# Editing an antibody Fv against At1g05835

The target was the uncharacterized protein At1g05835 from Arabidopsis thaliana.

Target sequence: AICEGKSSEPAVRQTQVKWREGKKFRVEVMNKCPMCPIINLRLKCQGFPQSLVDPTFLRVLSSSAGNCVVNDGLPLSPMQTLSFNYSNTHQFALRPLSWSFQCE

Starting Fv, numbered sequentially along each chain: VH: EVQLVQSGAEVKKPGESLKISCKGSGYTFTDYKLGWVRQMPGKGLEWMGDIIPYISLTTYSEKFKVQVTISADKSISTAYLQWSSLKASDTAMYYCARIDFLDDEEYVLVFAYWGQGTLVTVSS VL: DIVMTQTPLSLSVTPGQPASISCRSSQSFVDSFGDSNLHWYLQKPGQSPQLLIYKVSNRFSGVPDRFSGSGSGTDFTLKISRVEAEDVGVYYCSQFYNAKWTFGQGTKVEIK

Predicted complex (target, then binder):
């Protein structure tokens, strides 16, 4: 049914926000499903330290295993984008790891 | 043919409640989102919110989220827009519109089919 | 909220002449596919709005090819290559991002 295909995989996009004194990155996490909330969204976040982000946006369960929880696993509405920034000398790889849609 | 038929014009006084309706036909009602759009006299279009009838999930514009309630009764293919206490500033034309998903490979959401509008006049 | 600003607000056109309407956003609203969900609607006098153009440049079913859309980033344009009497009405741009919609304030097109 709707949101079962690969096109419905949540999107993670990072954009470098220029800051004259240091590097800052804006992270956008998007539920691409037009009809269903997404829940229990996890990102692969190898090496990402908790100190760089408010845990209500991204909670580091295991830095070494690269397991982070978006929005404490709470629903993001259809087509909702959750955004946060972090400052670091390097951009971290952040990719979708696991998720579920609430279509029922 | 896809049709959205709205309830008739309303003349109300400030403080009164009101519930207007939008009945969808010619399609499977629960397969689409349905939105409400306000147009004040002589003014432009404003998105108020929308609903996914299948799961009763609503999304509201920040401006309208405490002023109106959006709901649906999927058993009769009907969506509703409701005020608990009308104000003179609620005088407007209110449209319902079906939100379609266009594009073969992506979900591009548009207001594709519109109801005829419901004129609400609130005067003392 | 993303504010959509249209110029001009009113446009008087000799039949058969071209028309151009600008829509500018307060910020970029590029989606995960690199596209802007910028749409154009027409509300003819006494009628409900109708979709003309979706996702910047795609004509909706039944829309004549004299209507075209273009733009990127925060600047978008609707063009009517040859205005006809049936094209009179108010044109609205709209955006969709983060589950929310906003419309421009409208551009009224009249025949002179």

All structures and binding effects described here came from prediction, not laboratory measurement.

## Candidate 1

The VH K33M and VH Y107M variant was predicted to bind far less tightly than the starting design, which remained the incumbent. VH Lys33 had rested against target Met35, and VH Tyr107 against target Ile2 and Pro34. The variant could not be placed reliably, so its contacts offered no explanation.

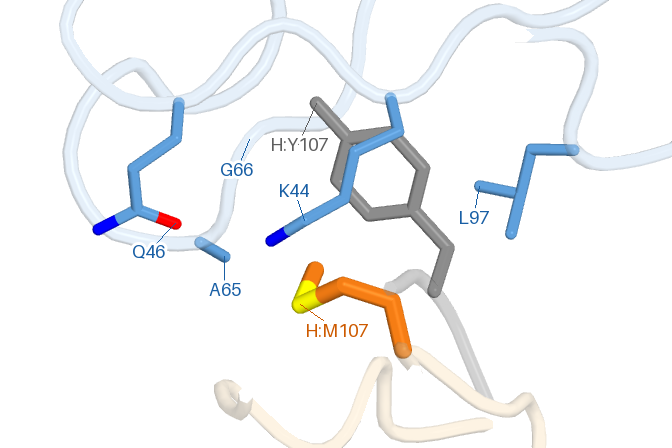
VH Y107M, with the old binder overlaid on the new pose, shows the old side chain in gray, the new in orange, and target Lys44, Gln46 and Leu97 in blue. Throughout, dashed lines are the polar contacts of just the one model drawn; only those that persist from model to model count as bonds in the text.

## Candidate 2

With the incumbent as the baseline, VL F33W and VL Y97K sharply lowered predicted affinity. VL Phe33 had touched target Lys32, while VL Tyr97 had hydrogen-bonded to target Glu28. Lysine might seem a natural partner for that glutamate, but no dependable pose emerged to support the pairing.

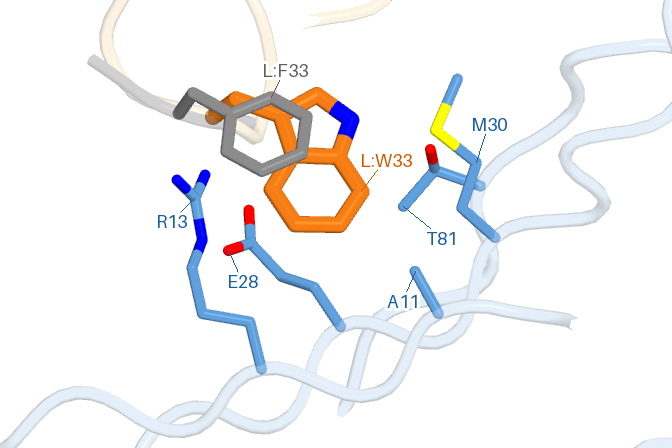
VL F33W is overlaid near target Ala11, Arg13, Glu28 and Met30.

## Candidate 3

Binding was modelled for VH K33F, VH I52Y, VL S32F and VL F96L, which together hurt it badly. VH Lys33 and Ile52 had shared target Met35, VL Phe96 had met target Met79, and VL Ser32 had only skimmed the surface. The larger rings may have crowded the interface, but the pose was too uncertain to tell.

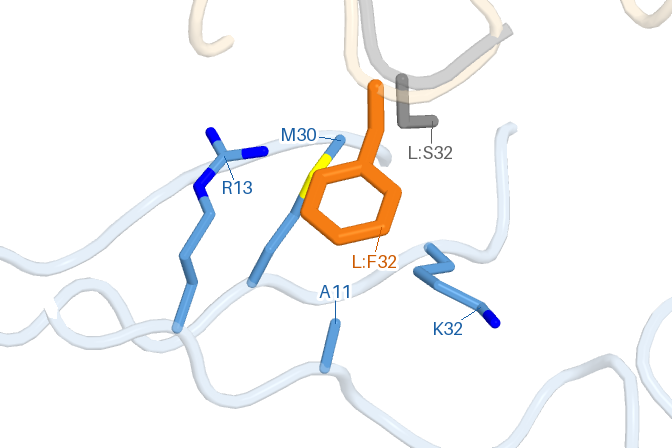
VL S32F is overlaid near target Ala11, Arg13, Met30 and Lys32.

## Candidate 4

Following VH F101W and VL F33E, the Fv was predicted to bind far more strongly and became the incumbent. In CDR-H3, VH Trp101 kept the contacts with target Pro34 and Met35, and its larger ring also reached target Ile2. In CDR-L1, VL Glu33 stayed against target Lys32 and added a salt bridge to it. Wider nonpolar coverage, charge pairing or both plausibly outweighed a lost backbone hydrogen bond between VL Val30 and target Arg13.

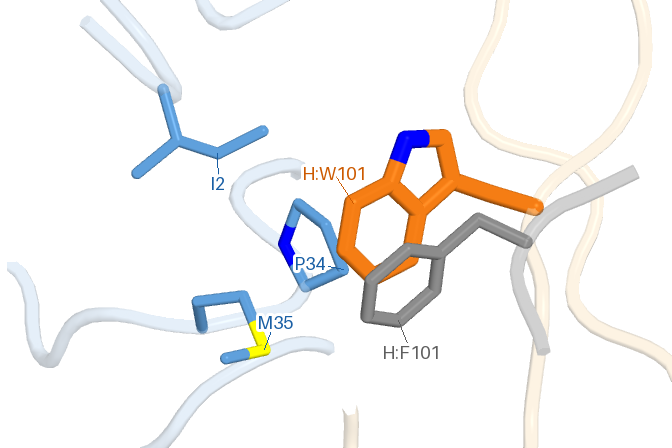
VH F101W is shown with target Ile2, Pro34 and Met35.

## Candidate 5

Where VL D31Q and VL E33F were made, predicted affinity probably slipped, and the incumbent stayed. VL Gln31 reached target Thr15, while VL Phe33 exchanged the salt bridge for contacts with target Ala11, Val12, Arg13, Glu28 and Met30. VH Ile55 and Trp101 both lost contacts, which may have offset that broader packing.

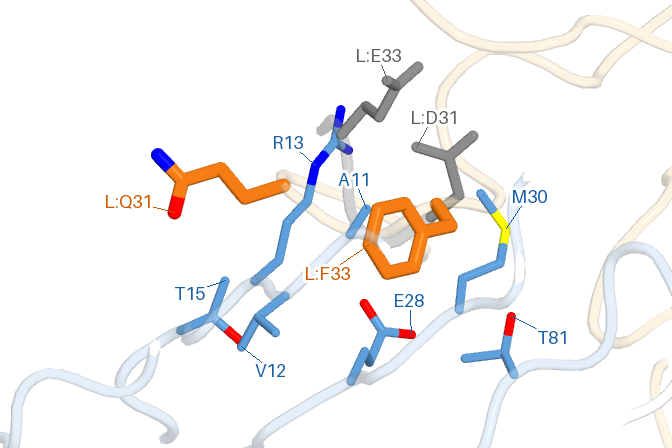
VL E33F and D31Q are overlaid near target Ala11, Arg13, Thr15, Glu28 and Met30.

## Candidate 6

The variant carrying VH W101F, VH E105P, VL E33F and VL A99G was predicted to bind far less tightly than the incumbent. It undid both retained edits and removed the VL Ala99 methyl group beside target Met79. Proline and glycine could also have altered loop shape, though no trustworthy pose was available to check.

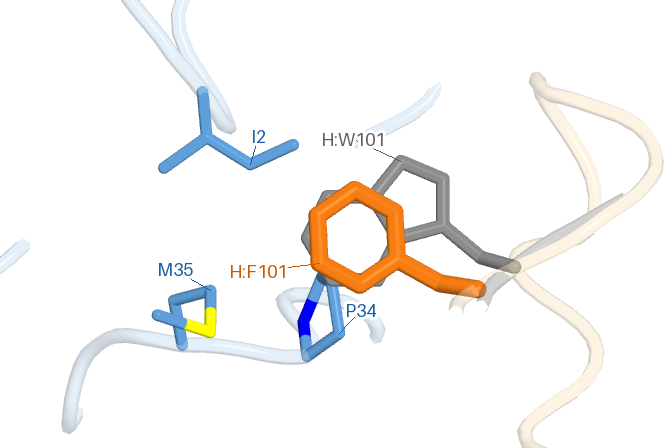
VH W101F is shown with target Ile2, Pro34 and Met35.

## Candidate 7

Against the incumbent, VH Y107R with VL D31Q, S32I and A99L greatly lowered computed affinity. VH Tyr107 had covered target Ile2, Ser7, Ser8 and Pro34, and VL Ser32 had hydrogen-bonded to the backbone of target Glu28. Losing the ring or the serine hydroxyl could have mattered, but the new placement was unreliable.

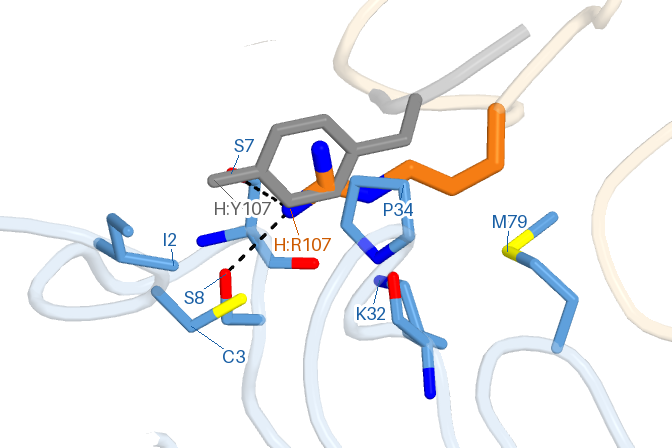
VH Y107R is shown with target Ile2, Ser7, Ser8, Lys32 and Pro34.

## Candidate 8

Binding was modelled for VH L109W and VL G34L, which hurt it. VH Trp109 touched target Pro34 and Met79, just as leucine had, and VL Leu34 reached target Ala11. However, VH Trp101 lost target Ile2 and Pro34, suggesting that the two CDR-H3 tryptophans competed for room.

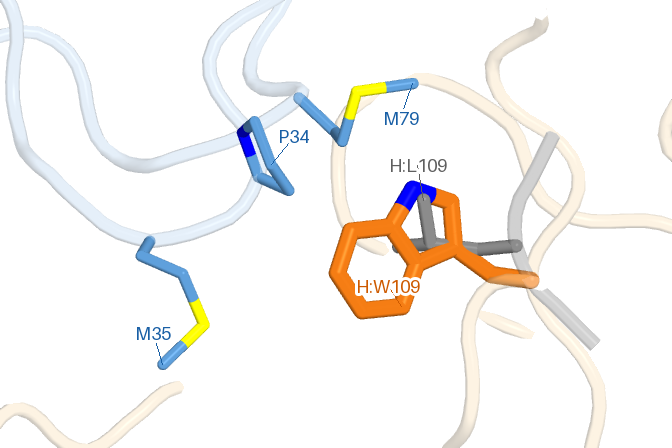
VH L109W is shown with target Pro34, Met35 and Met79.

## Candidate 9

Following VH I55Y, Y107W and L109Y with VL V30Q, predicted binding was far weaker. All three VH edits enlarged side chains already in contact: Ile55 with target Pro37 and Glu104, and both Tyr107 and Leu109 with target Pro34. Excess bulk was a possible cause, although no credible pose resulted.

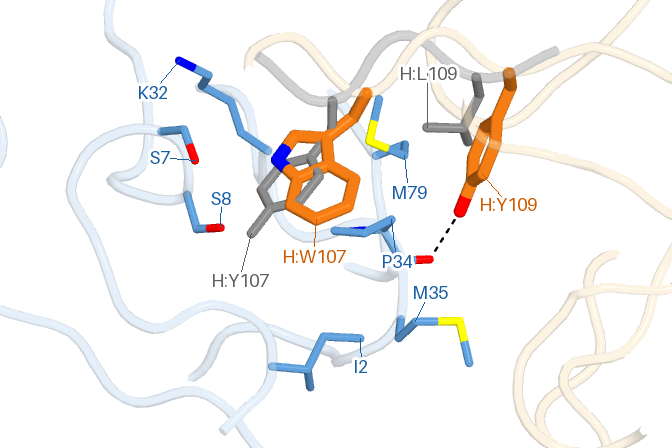
VH Y107W and L109Y are shown with target Ile2, Ser7, Pro34 and Met79.

## Candidate 10

Where VH I52F was combined with VL G34E, F96I and A99T, predicted affinity fell steeply. VH Ile52 had lain against target Met35 and Pro78. VL Phe96 and Ala99 had both touched target Met79, the alanine also forming a backbone-to-backbone hydrogen bond. An uncertain pose left the cause unresolved.

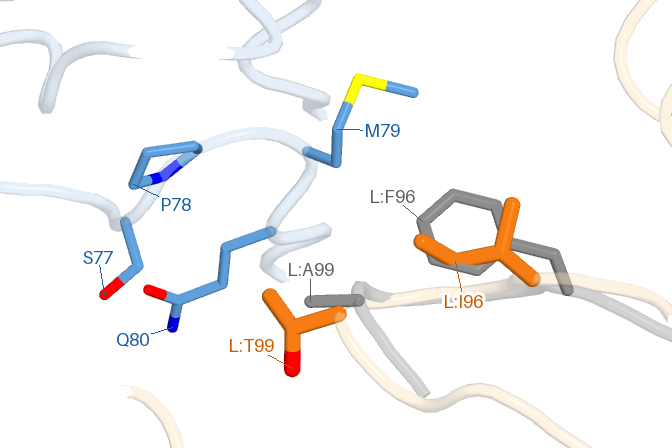
VL A99T and F96I are shown with target Ser77, Pro78, Met79 and Gln80.

## Candidate 11

The variant with VH K33W, VH W101Y, VL D31Q and VL A99I was predicted to bind more tightly and became the incumbent. In CDR-H1, VH Lys33 had only grazed the target. Tryptophan hydrogen-bonded to the backbone of target Pro34 and lay against Pro34, Pro78 and Met79, a nonpolar patch that seemed suited to a broad ring carrying an NH donor.

VH Tyr101 kept target Pro34 and Met35 but gave up Ile2. VL Gln31 settled against target Met30, and VL Ile99 traded the backbone bond and packing at target Met79 for contact with Gln80. No single edit could be credited.

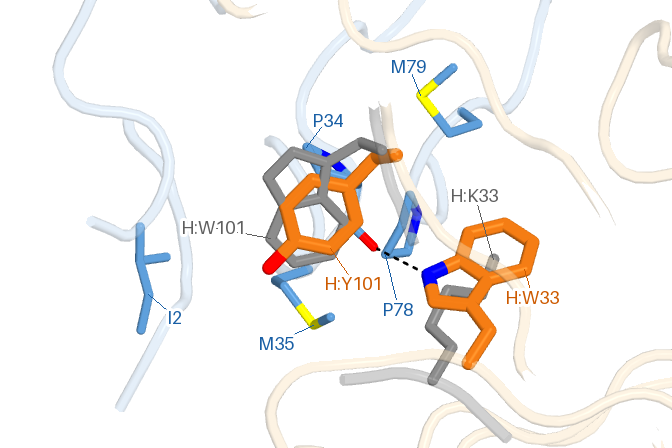
VH W101Y and K33W are shown with target Pro34, Met35, Pro78 and Met79.

## Candidate 12

Relative to the new incumbent, VH Y54V and VH E105L lowered predicted affinity. In CDR-H2, VH Tyr54 had touched target Ile2 and Met35 and hydrogen-bonded to the backbone of Cys103. Valine made only glancing contact, probably because it was too short. VH position 105 remained peripheral.

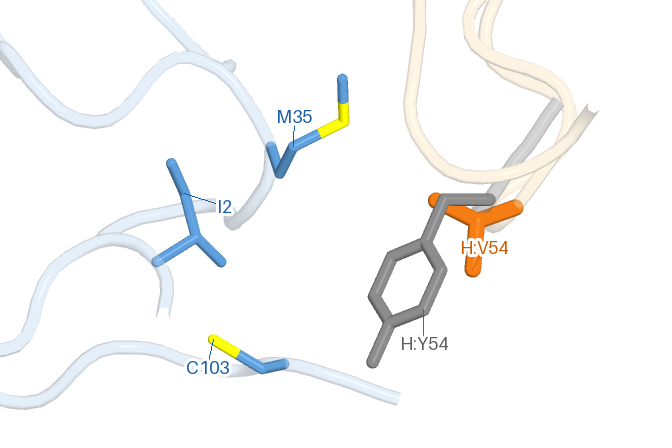
VH Y54V is shown with target Ile2, Met35 and Cys103.

## Candidate 13

Binding was modelled for VL F96Y and VL Y97Q, which hurt it severely. In CDR-L3, VL Tyr96 scarcely reached target Met79. VL Gln97 held no stable contact, whereas tyrosine had hydrogen-bonded to target Arg26 and Glu28. The pose also shifted, suggesting that the original aromatic pair helped position the Fv.

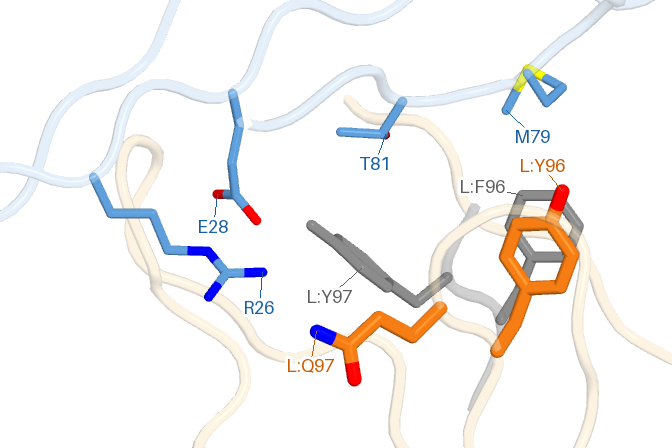
VL Y97Q and F96Y are shown with target Arg26, Glu28, Met79 and Thr81.

## Candidate 14

Following VH D31F and VH D104N, the Fv was predicted to bind more weakly. VH Phe31 merely brushed target Met35, as aspartate had, so the ring apparently added little. VH Asn104 lost a backbone hydrogen bond with target Ser7, and VH Tyr54 lost its bond to target Cys103, either of which may have contributed.

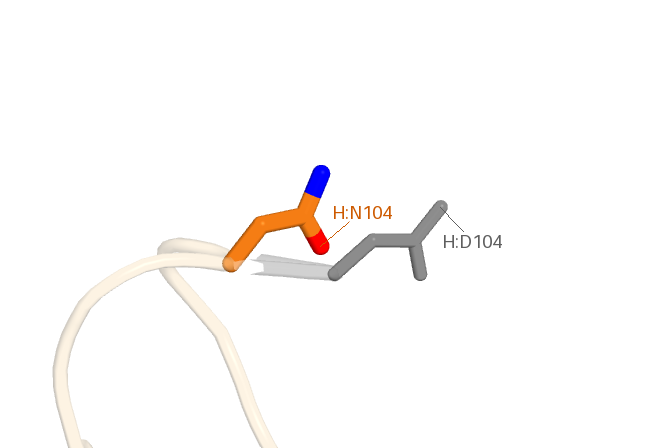
VH D104N is shown with no target residue near enough to draw.

## Candidate 15

Where VL Q31D and VL I99G were made, computed affinity declined. VL Asp31 loosened the contact with target Met30, and VL Gly99 had no side chain to meet target Gln80. Neutral glutamine may have suited the methionine better than a shorter, charged residue, but the two effects could not be separated.

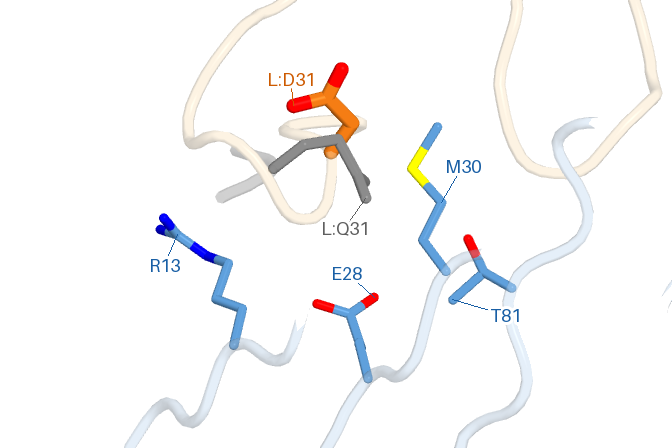
VL Q31D is shown with target Arg13, Glu28, Met30 and Thr81.

## Candidate 16

The VH Y54R and VL E33F variant was predicted to bind more tightly and became the incumbent. VH Arg54 lost the hydrogen bond to target Cys103 but still met Ile2 and Met35, presumably through its long aliphatic stem. VL Phe33 gave up the salt bridge with target Lys32 and spread over target strand residues Ala11, Val12, Arg13, Glu28 and Met30. The same patch had been covered in candidate 5, a probable loss, so any benefit seemed to depend on the accompanying residues.

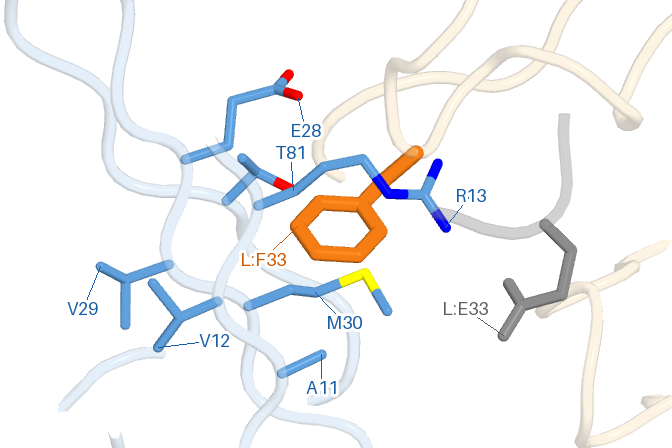
VL E33F is overlaid near target Ala11, Val12, Arg13, Glu28 and Met30.

## Candidate 17

With that incumbent as the baseline, VH W33K and VH L57M lowered predicted affinity. VH Lys33 lost tryptophan's hydrogen bond to target Pro34 and its packing against Pro78 and Met79. VH Met57 kept target Pro78 and added Pro37 and Ser77, apparently too little to compensate.

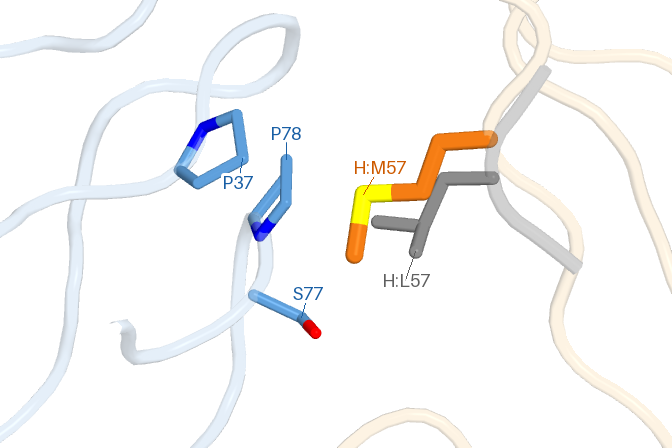
VH L57M is shown with target Pro37, Ser77 and Pro78.

## Candidate 18

Binding was modelled for VH Y32I, VH R54Y, VL F33W and VL N98L, which hurt it greatly. VH position 32 stayed marginal, and VH Tyr54 exchanged target Met35 for Cys103. VL Trp33 added target Val29 and a hydrogen bond to Thr81. However, VL Leu98 could not keep asparagine's bond to the target Thr81 backbone, and VL Ser32 lost its bond to target Glu28. Those polar losses may have outweighed the gains.

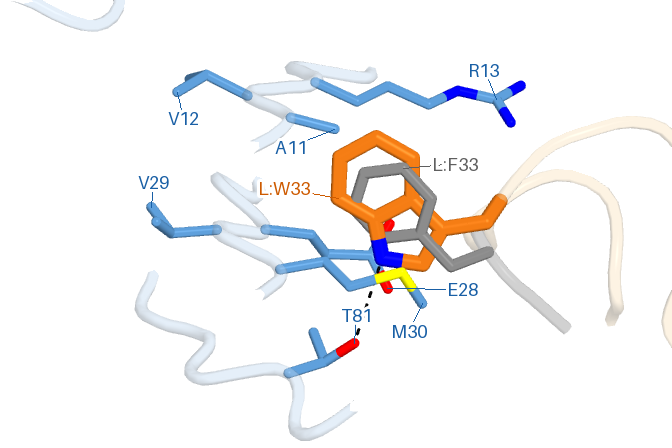
VL F33W is shown with target Ala11, Arg13, Glu28, Val29 and Thr81.

## Candidate 19

Following VH Y32H and VL Y97R, predicted binding was weaker. VH His32, like tyrosine, hardly met target Met35. VL Tyr97 had hydrogen-bonded to target Glu28 and rested against it and Thr81, whereas arginine found no lasting partner. Complementary charge seemed a poor substitute for the ring and its hydroxyl.

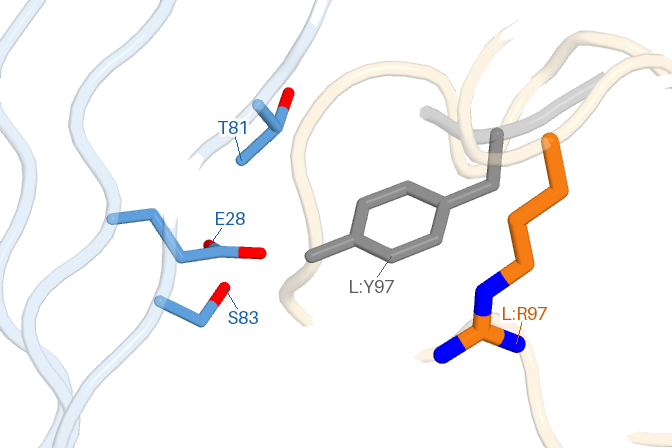
VL Y97R is shown with target Glu28, Thr81 and Ser83.

## The final design and what the predictions favored

Candidate 16 was the best overall, with a confidently modelled interface and far stronger predicted binding than the start. It carried VH K33W, Y54R and F101Y with VL D31Q and A99I, while VL position 33 had returned to phenylalanine.

Final sequence: VH: EVQLVQSGAEVKKPGESLKISCKGSGYTFTDYWLGWVRQMPGKGLEWMGDIIPRISLTTYSEKFKVQVTISADKSISTAYLQWSSLKASDTAMYYCARIDYLDDEEYVLVFAYWGQGTLVTVSS VL: DIVMTQTPLSLSVTPGQPASISCRSSQSFVQSFGDSNLHWYLQKPGQSPQLLIYKVSNRFSGVPDRFSGSGSGTDFTLKISRVEAEDVGVYYCSQFYNIKWTFGQGTKVEIK

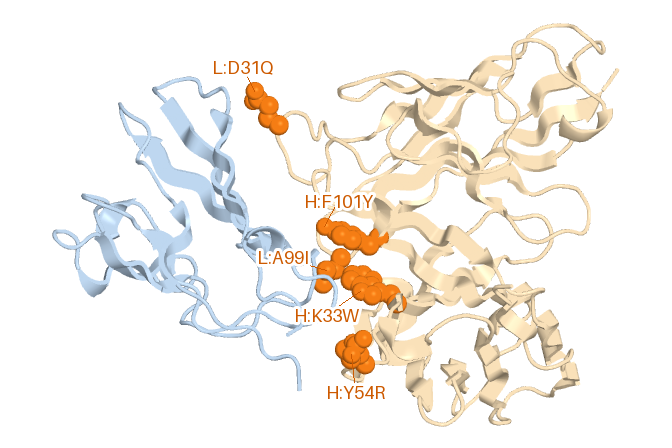
The final complex shows the target in pale blue and the binder in pale orange, with side chains that differ from the start as orange spheres.

Because edits always came in groups, preferences at single positions remained inferences. Around the target's proline- and methionine-rich loops, the predictions favored aromatic and aliphatic side chains. VH Trp33 bonded to the target Pro34 backbone and covered Pro78 and Met79. VH Tyr101, VH Leu109, VL Phe96 and VL Ile99 also gathered on target Met79. VH Ile52 and Leu57 met target Pro78, VH Ile55 met target Pro37, and a long side chain at VH position 54 reached target Ile2 and Met35.

Along the target's strands, the predictions favored packing combined with neutral hydrogen-bonding groups. VL Phe33 lay across the strands, VH Tyr107 met target Met30 and Lys32, and VL Gln31 touched target Thr15. VL Ser32 and Tyr97 bonded to target Glu28, and VL Asn98 to the target Thr81 backbone.

The changes to avoid, judging by the predictions, were replacing VL Tyr97 with lysine, glutamine or arginine, altering VL Phe96, making VL Ser32 or Asn98 nonpolar, shortening VH position 54 to valine, and putting aromatic rings at VH positions 52, 55 or 109.